# Shaping a minibinder against a Rha family transcriptional regulator

The binder covers a stretch of helices and loops on its target, a Rha family transcriptional regulator from Bacillota. This surface mixes arginines and lysines with exposed backbone, a few acidic groups and some hydrophobic side chains. The binder, 92 residues long, meets it mainly with β-strands.

Target sequence, possibly one domain of the protein: MKRRRQLTPFGLRVKKRLLDLGITQKEFCREHQIPESRFSEMLSGKKTGLRYQRRVAQLLGISDGWQDESRL

Starting binder: SNMKIRNYIATPFVEDGAIRYATLEITVESRKRPGKIFYVEVDIYRKPSGTIIGQIDIDDEKHNVRYFDVTAPSEAALLAKIRKKIEREVNQ

Co-folded model of the target and the binder:
Amino acid sequence: MKRRRQLTPFGLRVKKRLLDLGITQKEFCREHQIPESRFSEMLSGKKTGLRYQRRVAQLLGISDGWQDESRL
Amino acid sequence: SNMKIRNYIATPFVEDGAIRYATLEITVESRKRPGKIFYVEVDIYRKPSGTIIGQIDIDDEKHNVRYFDVTAPSEAALLAKIRKKIEREVNQ
């Protein structure tokens, strides 16, 4: 069985939180000037999107889950 | 140096057989436009061959993103290419 694109754990939390608040993804992105395509890529994990992840997590009151690292 | 670089453990993602294992967050001030800050993110992938790929997103204050890919045989070589590309793009 071939897996389709799916949300990261963070992306799922974002979707659930928007539903709880009664806000569509389109409305949220428009209100906060977040391009919908980048928002979608971030939720699926196709792009990490650190700046948007931190901002979205703060706006929605959820954890972004990132750890600060000095590797590389 | 006008670049501040952080390295993060990336959420794993597979694209065309390459595995993302790191993301860099870079803040850089333009030398030609003092006070202008660019926000750069680099997703770093490794191919089965060992080749390292950096997908560079350069974001300005208007959320216009420019995308560039670089490849290298090592992380050190990749970082050198990343620095050169960013410097060129933010100072044009």

All structures and binding changes described here are a computer model's predictions, not experimental observations. Each variant is made from, and compared with, the best design so far, called the incumbent.

## 1. Position 20

How does R to Y at position 20 look for binding?

Result: Poor; predicted binding deteriorates. On strand 3, the binder's R20 hydrogen-bonds to the backbone of target G45 and K46. The tyrosine variant cannot be placed reliably, so it is only an inference that this loop needs arginine's flexible reach and hydrogen-bond donors. The starting design remains the incumbent.

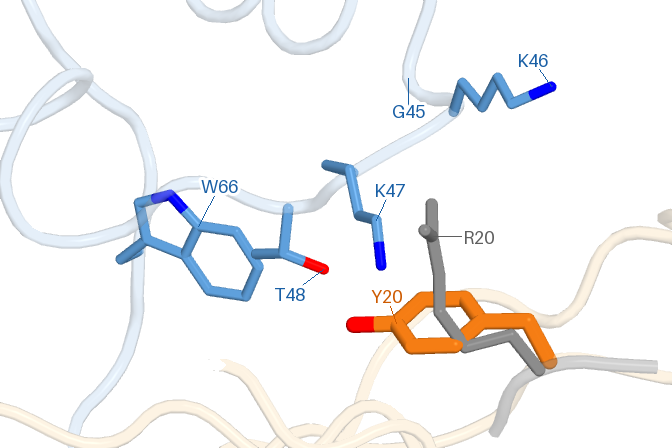
R to Y at position 20, laid onto the earlier pose, with the old side chain gray, the new one orange, and target G45, K46, K47, T48 and W66 blue. The close-ups each come from a single predicted structure, whose polar contacts are dashed; the description keeps to bonds found in a majority of the models.

## 2. Position 59

Is the variant with D to E at position 59 an improvement over the incumbent?

Result: Yes, a predicted improvement. On strand 5, aspartate forms a salt bridge with target R51. Glutamate keeps it, adds another with target R38, and both hydrogen-bonds to and rests against target Y52. The extra methylene probably brings the charge within reach of this whole cluster. The edit is carried forward.

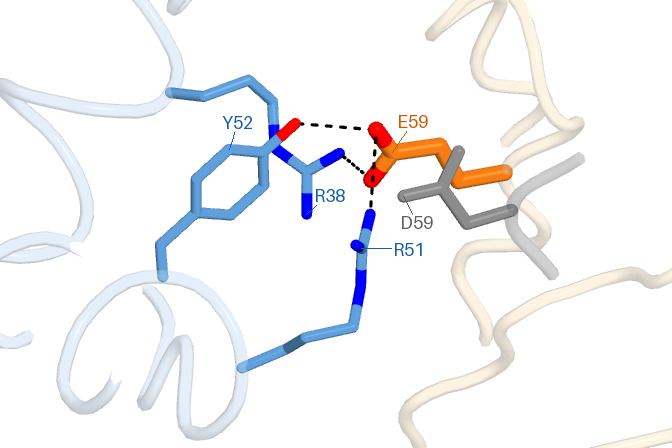
D to E at position 59, with target R38, R51 and Y52.

## 3. Positions 8 and 57

With Y to W at position 8 and D to Y at position 57, does the variant bind more tightly than the incumbent?

Result: No, it is predicted to bind less tightly. On strand 1, the ring at position 8 trades target L50 for R71. On strand 5, position 57 gives up salt bridges with target R38 and K47 and only grazes Y52. The lost charge is a plausible cause, but the edits' effects cannot be separated. Neither is kept.

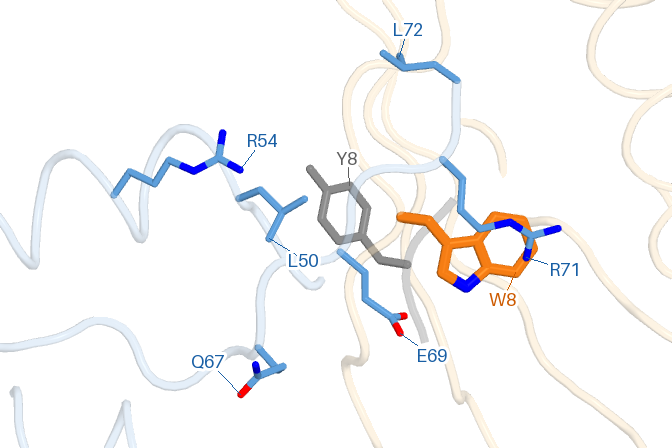
Y to W at position 8, with target L50, R54 and R71.

## 4. Position 57

How does D to E at position 57 look for binding?

Result: Poor; modelled binding weakens. Aspartate pairs with both R38 and K47 of the target, whereas glutamate pairs only with R38. Since the charge is unchanged, the shorter side chain seems to fit better between these partners. The binder keeps D57.

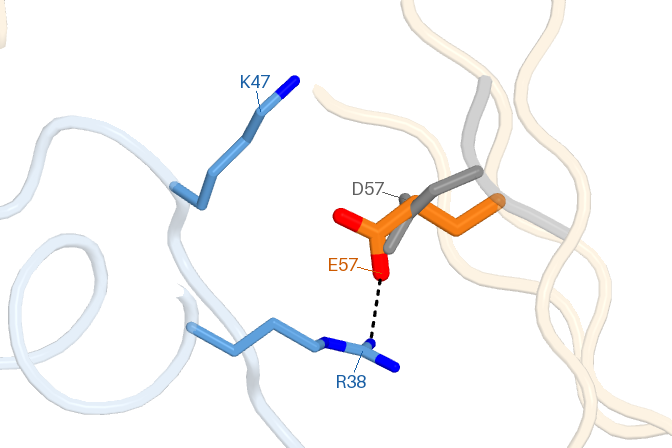
D to E at position 57, with target R38 and K47.

## 5. Position 59

Does E to N at position 59 improve on the incumbent?

Result: No, the prediction is a large step backward. Asparagine is shorter and neutral, so it cannot reproduce glutamate's salt bridges with target R38 and R51. That likely matters, although the variant's pose is too uncertain to reveal its contacts. Glutamate stays.

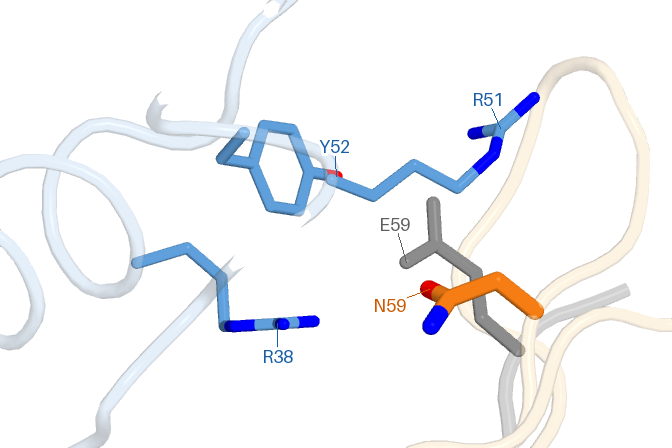
E to N at position 59, with target R38, R51 and Y52.

## 6. Positions 8 and 59

Do Y to R at position 8 and E to L at position 59 make the binder hold on more tightly?

Result: No, less tightly, by prediction. Position 8 loses its packing against target L50, and arginine finds no lasting partner. Leucine at 59 still touches target Y52 but cannot form glutamate's salt bridges or hydrogen bond. The binder also shifts on the target, and neither edit can be blamed alone. Both are dropped.

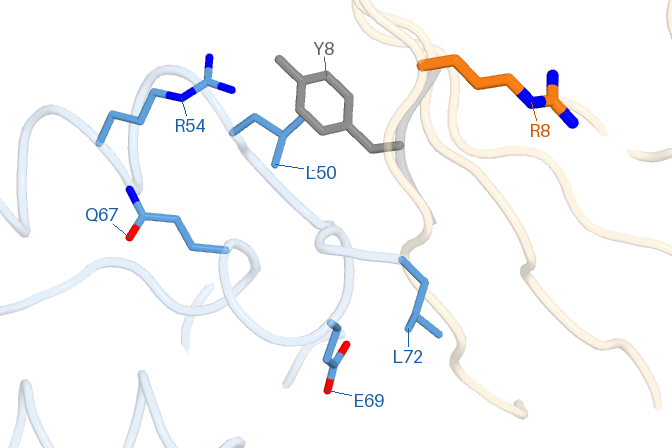
Y to R at position 8, with target L50, R54 and E69.

## 7. Position 7

How does N to R at position 7 look for binding?

Result: Promising: computed binding improves. The incumbent's asparagine, on strand 1, only brushes E69 in the target's C-terminal stretch. Arginine forms a salt bridge with that residue, and their backbones share a hydrogen bond. A long, positive side chain plausibly helps hold this acidic segment alongside the strand. The variant becomes the incumbent.

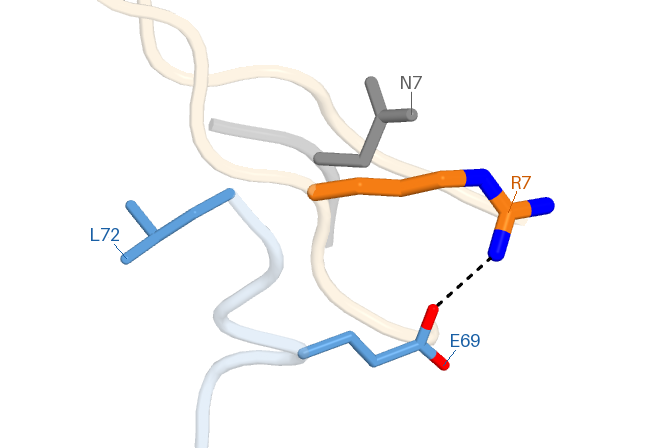
N to R at position 7, with target E69 and L72.

## 8. Position 59

Is the variant with E to D at position 59 an improvement over the incumbent?

Result: No, it is a large predicted setback. Aspartate retains the salt bridge with target R51 but loses target R38 and Y52. This reverses the edit in variant 2 and supports the idea that the position needs reach as well as charge. The incumbent stands.

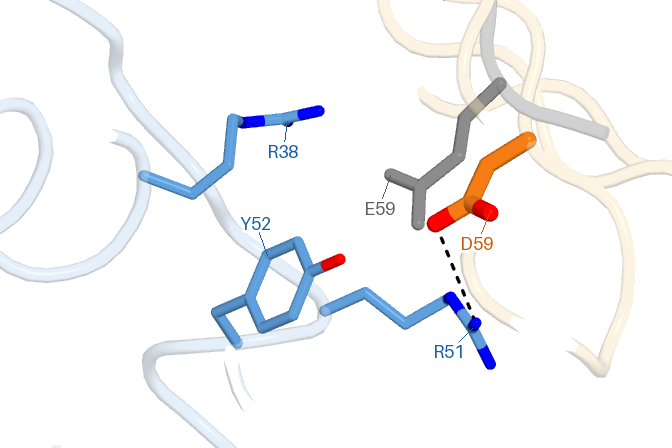
E to D at position 59, with target R38, R51 and Y52.

## 9. Position 11

Does the variant with T to P at position 11 bind more tightly than the incumbent?

Result: Yes, it is expected to bind more tightly. Threonine in this binder loop hardly reaches target W66, while proline settles against it. Proline's ring often sits well on aromatic side chains, and its restricted backbone may also steady the loop. Binder Y8 loses contact with target Q67, but the edit is kept.

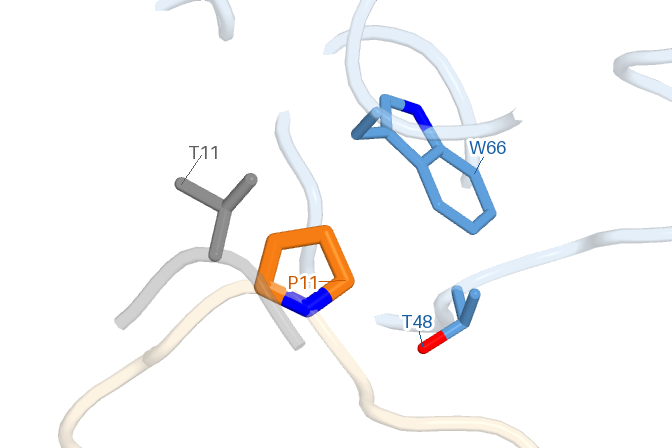
T to P at position 11, with target T48 and W66.

## 10. Position 9

How does I to H at position 9 look for binding?

Result: Unremarkable, with predicted binding about the same. Isoleucine on strand 1 makes only glancing contact with target E69, and histidine has no consistent partner. There appears to be little to lose here and nothing gained. Isoleucine stays.

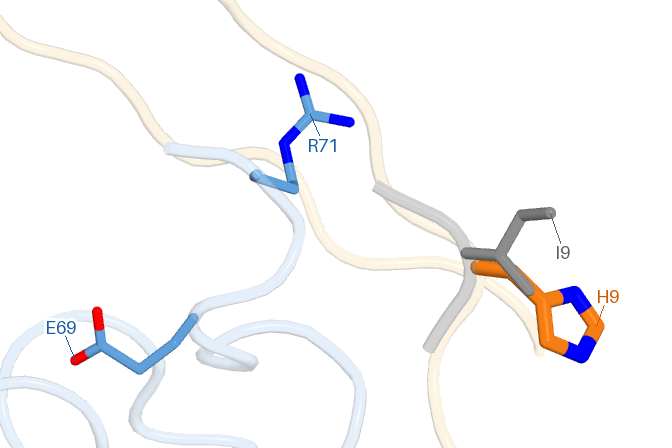
I to H at position 9, with target E69 and R71.

## 11. Position 20

Is R to Y at position 20 an improvement when made in the present incumbent?

Result: No, it is a step backward in the model. Arginine hydrogen-bonds to target T48 and the backbone of G45; tyrosine instead leans on T48 and W66. Binder R7 and I9 gain backbone hydrogen bonds, but binder P11 loses target W66, and binder F13 loses target G45 and K46. Together with variant 1, this suggests that arginine helps secure the target loop. It is retained.

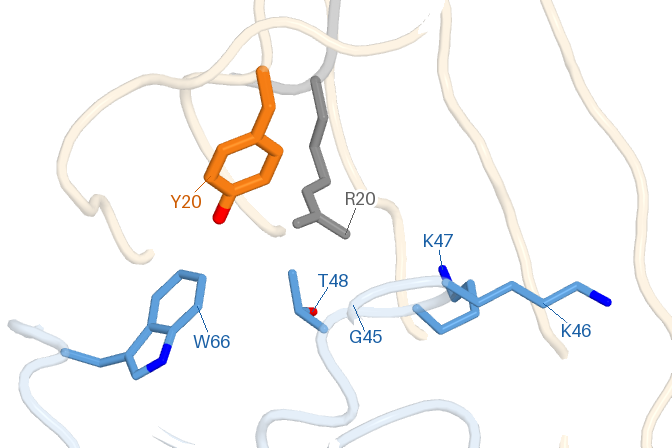
R to Y at position 20, with target G45, K46, T48 and W66.

## 12. Position 88

Does R to E at position 88 make the binder hold on more tightly?

Result: No, about as tightly, by prediction. Position 88 lies on the binder's helix, where neither side chain engages the target consistently. That is probably why even a charge reversal matters so little. The edit is not adopted.

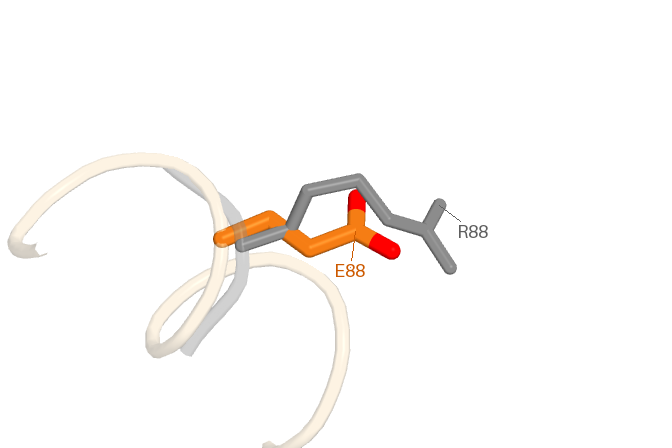
R to E at position 88, with no target residue near enough to draw.

## 13. Position 65

How does V to D at position 65 look for binding?

Result: Very poor; predicted binding deteriorates sharply. Valine on strand 6 lies against target R38, and aspartate turns that contact into a salt bridge. However, binder E41, D43 and Q55 all lose their bonds to target K47. Another acid on an already acidic face may upset the wider network, costing more than the new pair offers. Valine stays.

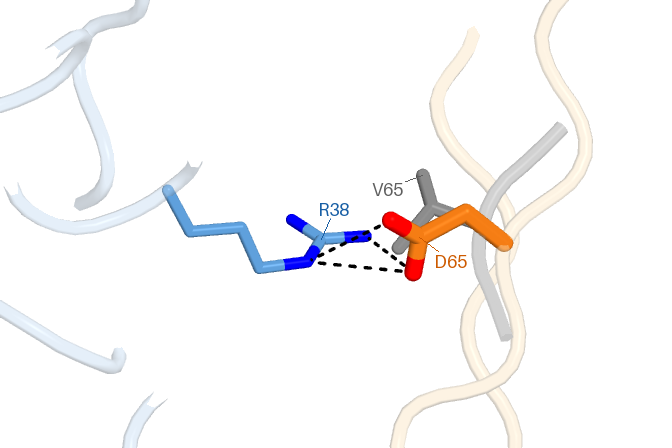
V to D at position 65, with target R38.

## 14. Positions 41 and 67

Is the variant with E to Y at position 41 and Y to Q at position 67 an improvement over the incumbent?

Result: No, it is predicted to be far worse. Binder E41, on strand 4, pairs with target K47 and hydrogen-bonds to the backbone of G49 and L50. Binder Y67, on strand 6, hydrogen-bonds to target R38 and the target's own E41. Both well-connected residues change together and no trustworthy pose emerges, so the loss cannot be divided between them. Neither edit is kept.

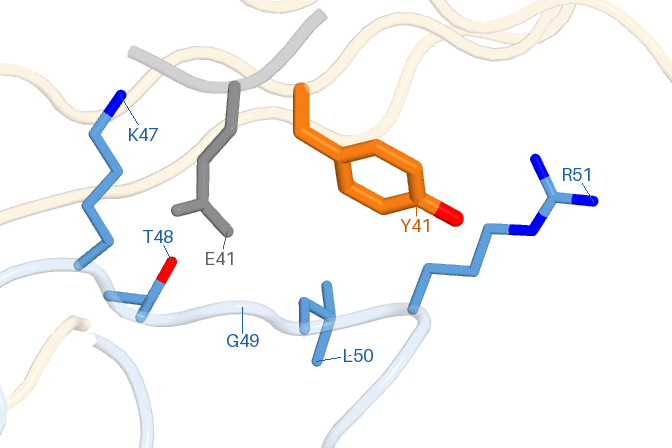
E to Y at position 41, with target K47, T48, G49, L50 and R51.

## 15. Position 59

Does the variant with E to H at position 59 bind more tightly than the incumbent?

Result: No, far less tightly in the model. Histidine maintains none of glutamate's contacts with target R38, R51 and Y52, and binder E41, D43 and Q55 lose their bonds to target K47. A mostly neutral ring seems a poor substitute for a carboxylate between arginines. The incumbent stands.

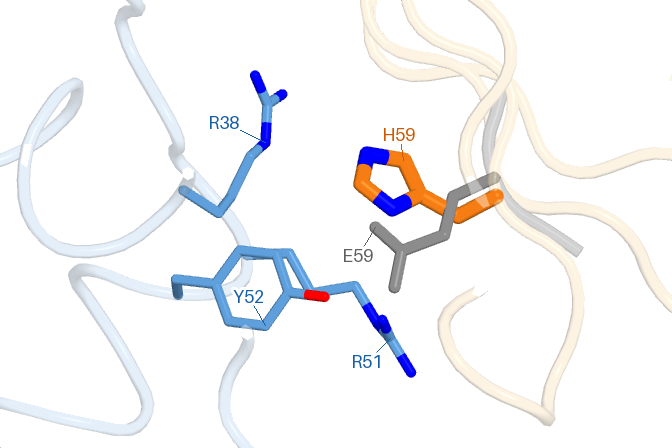
E to H at position 59, with target R38, R51 and Y52.

## 16. Position 43

How does D to T at position 43 look for binding?

Result: Very poor; computed binding falls steeply. Aspartate on strand 4 forms a salt bridge with target K47 and hydrogen-bonds to both the backbone and side chain of T48. Threonine sustains none of this, and binder R20, E41 and Q55 also lose bonds to those residues. The carboxylate appears to organize the binder's hold on this loop, and it stays.

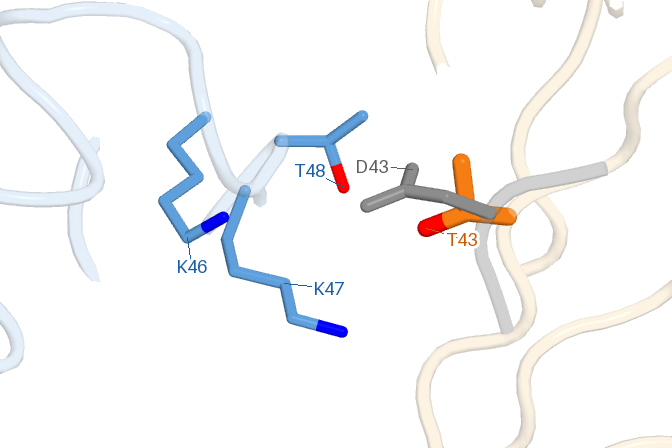
D to T at position 43, with target K46, K47 and T48.

## 17. Positions 9 and 55

Do I to W at position 9 and Q to K at position 55 improve on the incumbent?

Result: Yes, the pair is a predicted improvement. Position 9 exchanges a faint touch on target E69 for one on W66. Lysine at 55, on strand 5, keeps the hydrogen bond from its backbone to target K47. Elsewhere, binder D57 gains packing against target R38, while binder E41 loses its salt bridge with target K47. These contacts do not clearly explain the gain, and neither edit can take sole credit. Both are carried forward.

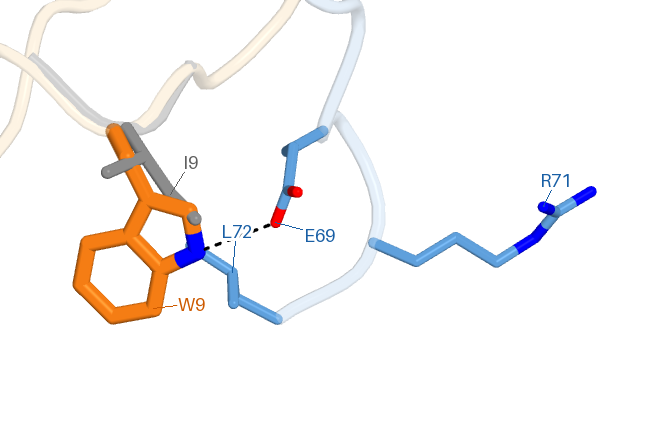
I to W at position 9, with target E69, R71 and L72.

## 18. Position 65

Does the variant with V to R at position 65 bind more tightly than the incumbent?

Result: No, it is expected to bind less tightly. Arginine preserves valine's packing against target R38 and adds a salt bridge with target E41, but it puts a positive charge beside R38. Binder D43 and K55 also lose their bonds to target K47. Given variant 13, either charge seems to disturb the surrounding network. The edit is dropped.

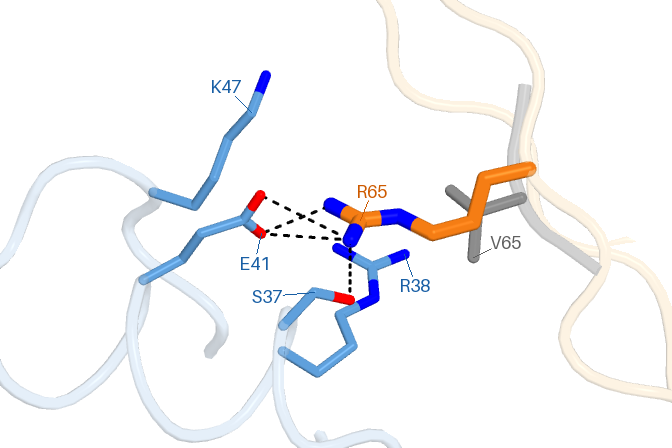
V to R at position 65, with target S37, R38, E41 and K47.

## The overall best design

Variant 17 ranks highest and is predicted to bind far better than the start, with a confidently modelled interface. It carries N to R at position 7, I to W at position 9, T to P at position 11, Q to K at position 55 and D to E at position 59.

Its sequence: SNMKIRRYWAPPFVEDGAIRYATLEITVESRKRPGKIFYVEVDIYRKPSGTIIGKIDIEDEKHNVRYFDVTAPSEAALLAKIRKKIEREVNQ

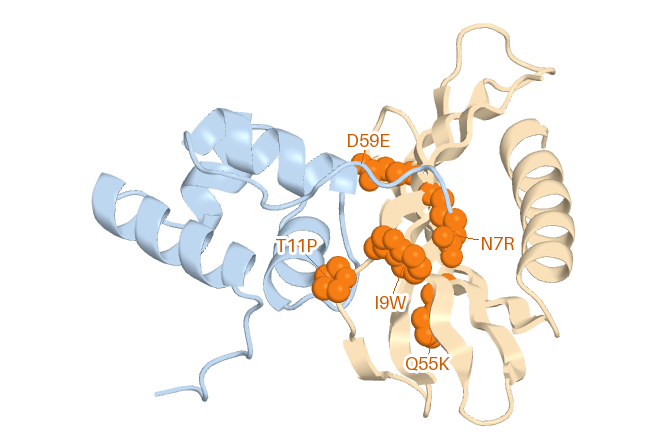
The whole final complex, with the target pale blue, the binder pale orange and the side chains that differ from the start as orange spheres.

## What does this target want from a binder?

Above all, the predictions favor precisely placed acids facing the target's basic residues. Binder position 59 does best with glutamate, long enough to engage target R38, R51 and Y52. Position 57 prefers the shorter aspartate between target R38 and K47, and aspartate at 43 holds target K47 and T48.

Arginine at 20 is favored over tyrosine, apparently for its hydrogen bonds to the target loop. Binder E41 and Y67 also look worth preserving, though they are only changed together, as does Y8, which is never changed alone.

Near the target's C-terminus, the predictions favor proline at 11 against target W66 and arginine at 7, although the latter's contact with target E69 does not persist in the final model. Tryptophan at 9 and lysine at 55 are supported only as a pair.

The predictions argue against shortening or neutralizing the acid at 59, lengthening the one at 57, removing the one at 43, or replacing the small, nonpolar valine at 65 with either charge. A new salt bridge can accompany weaker predicted binding when the bonds around target K47 are lost in exchange.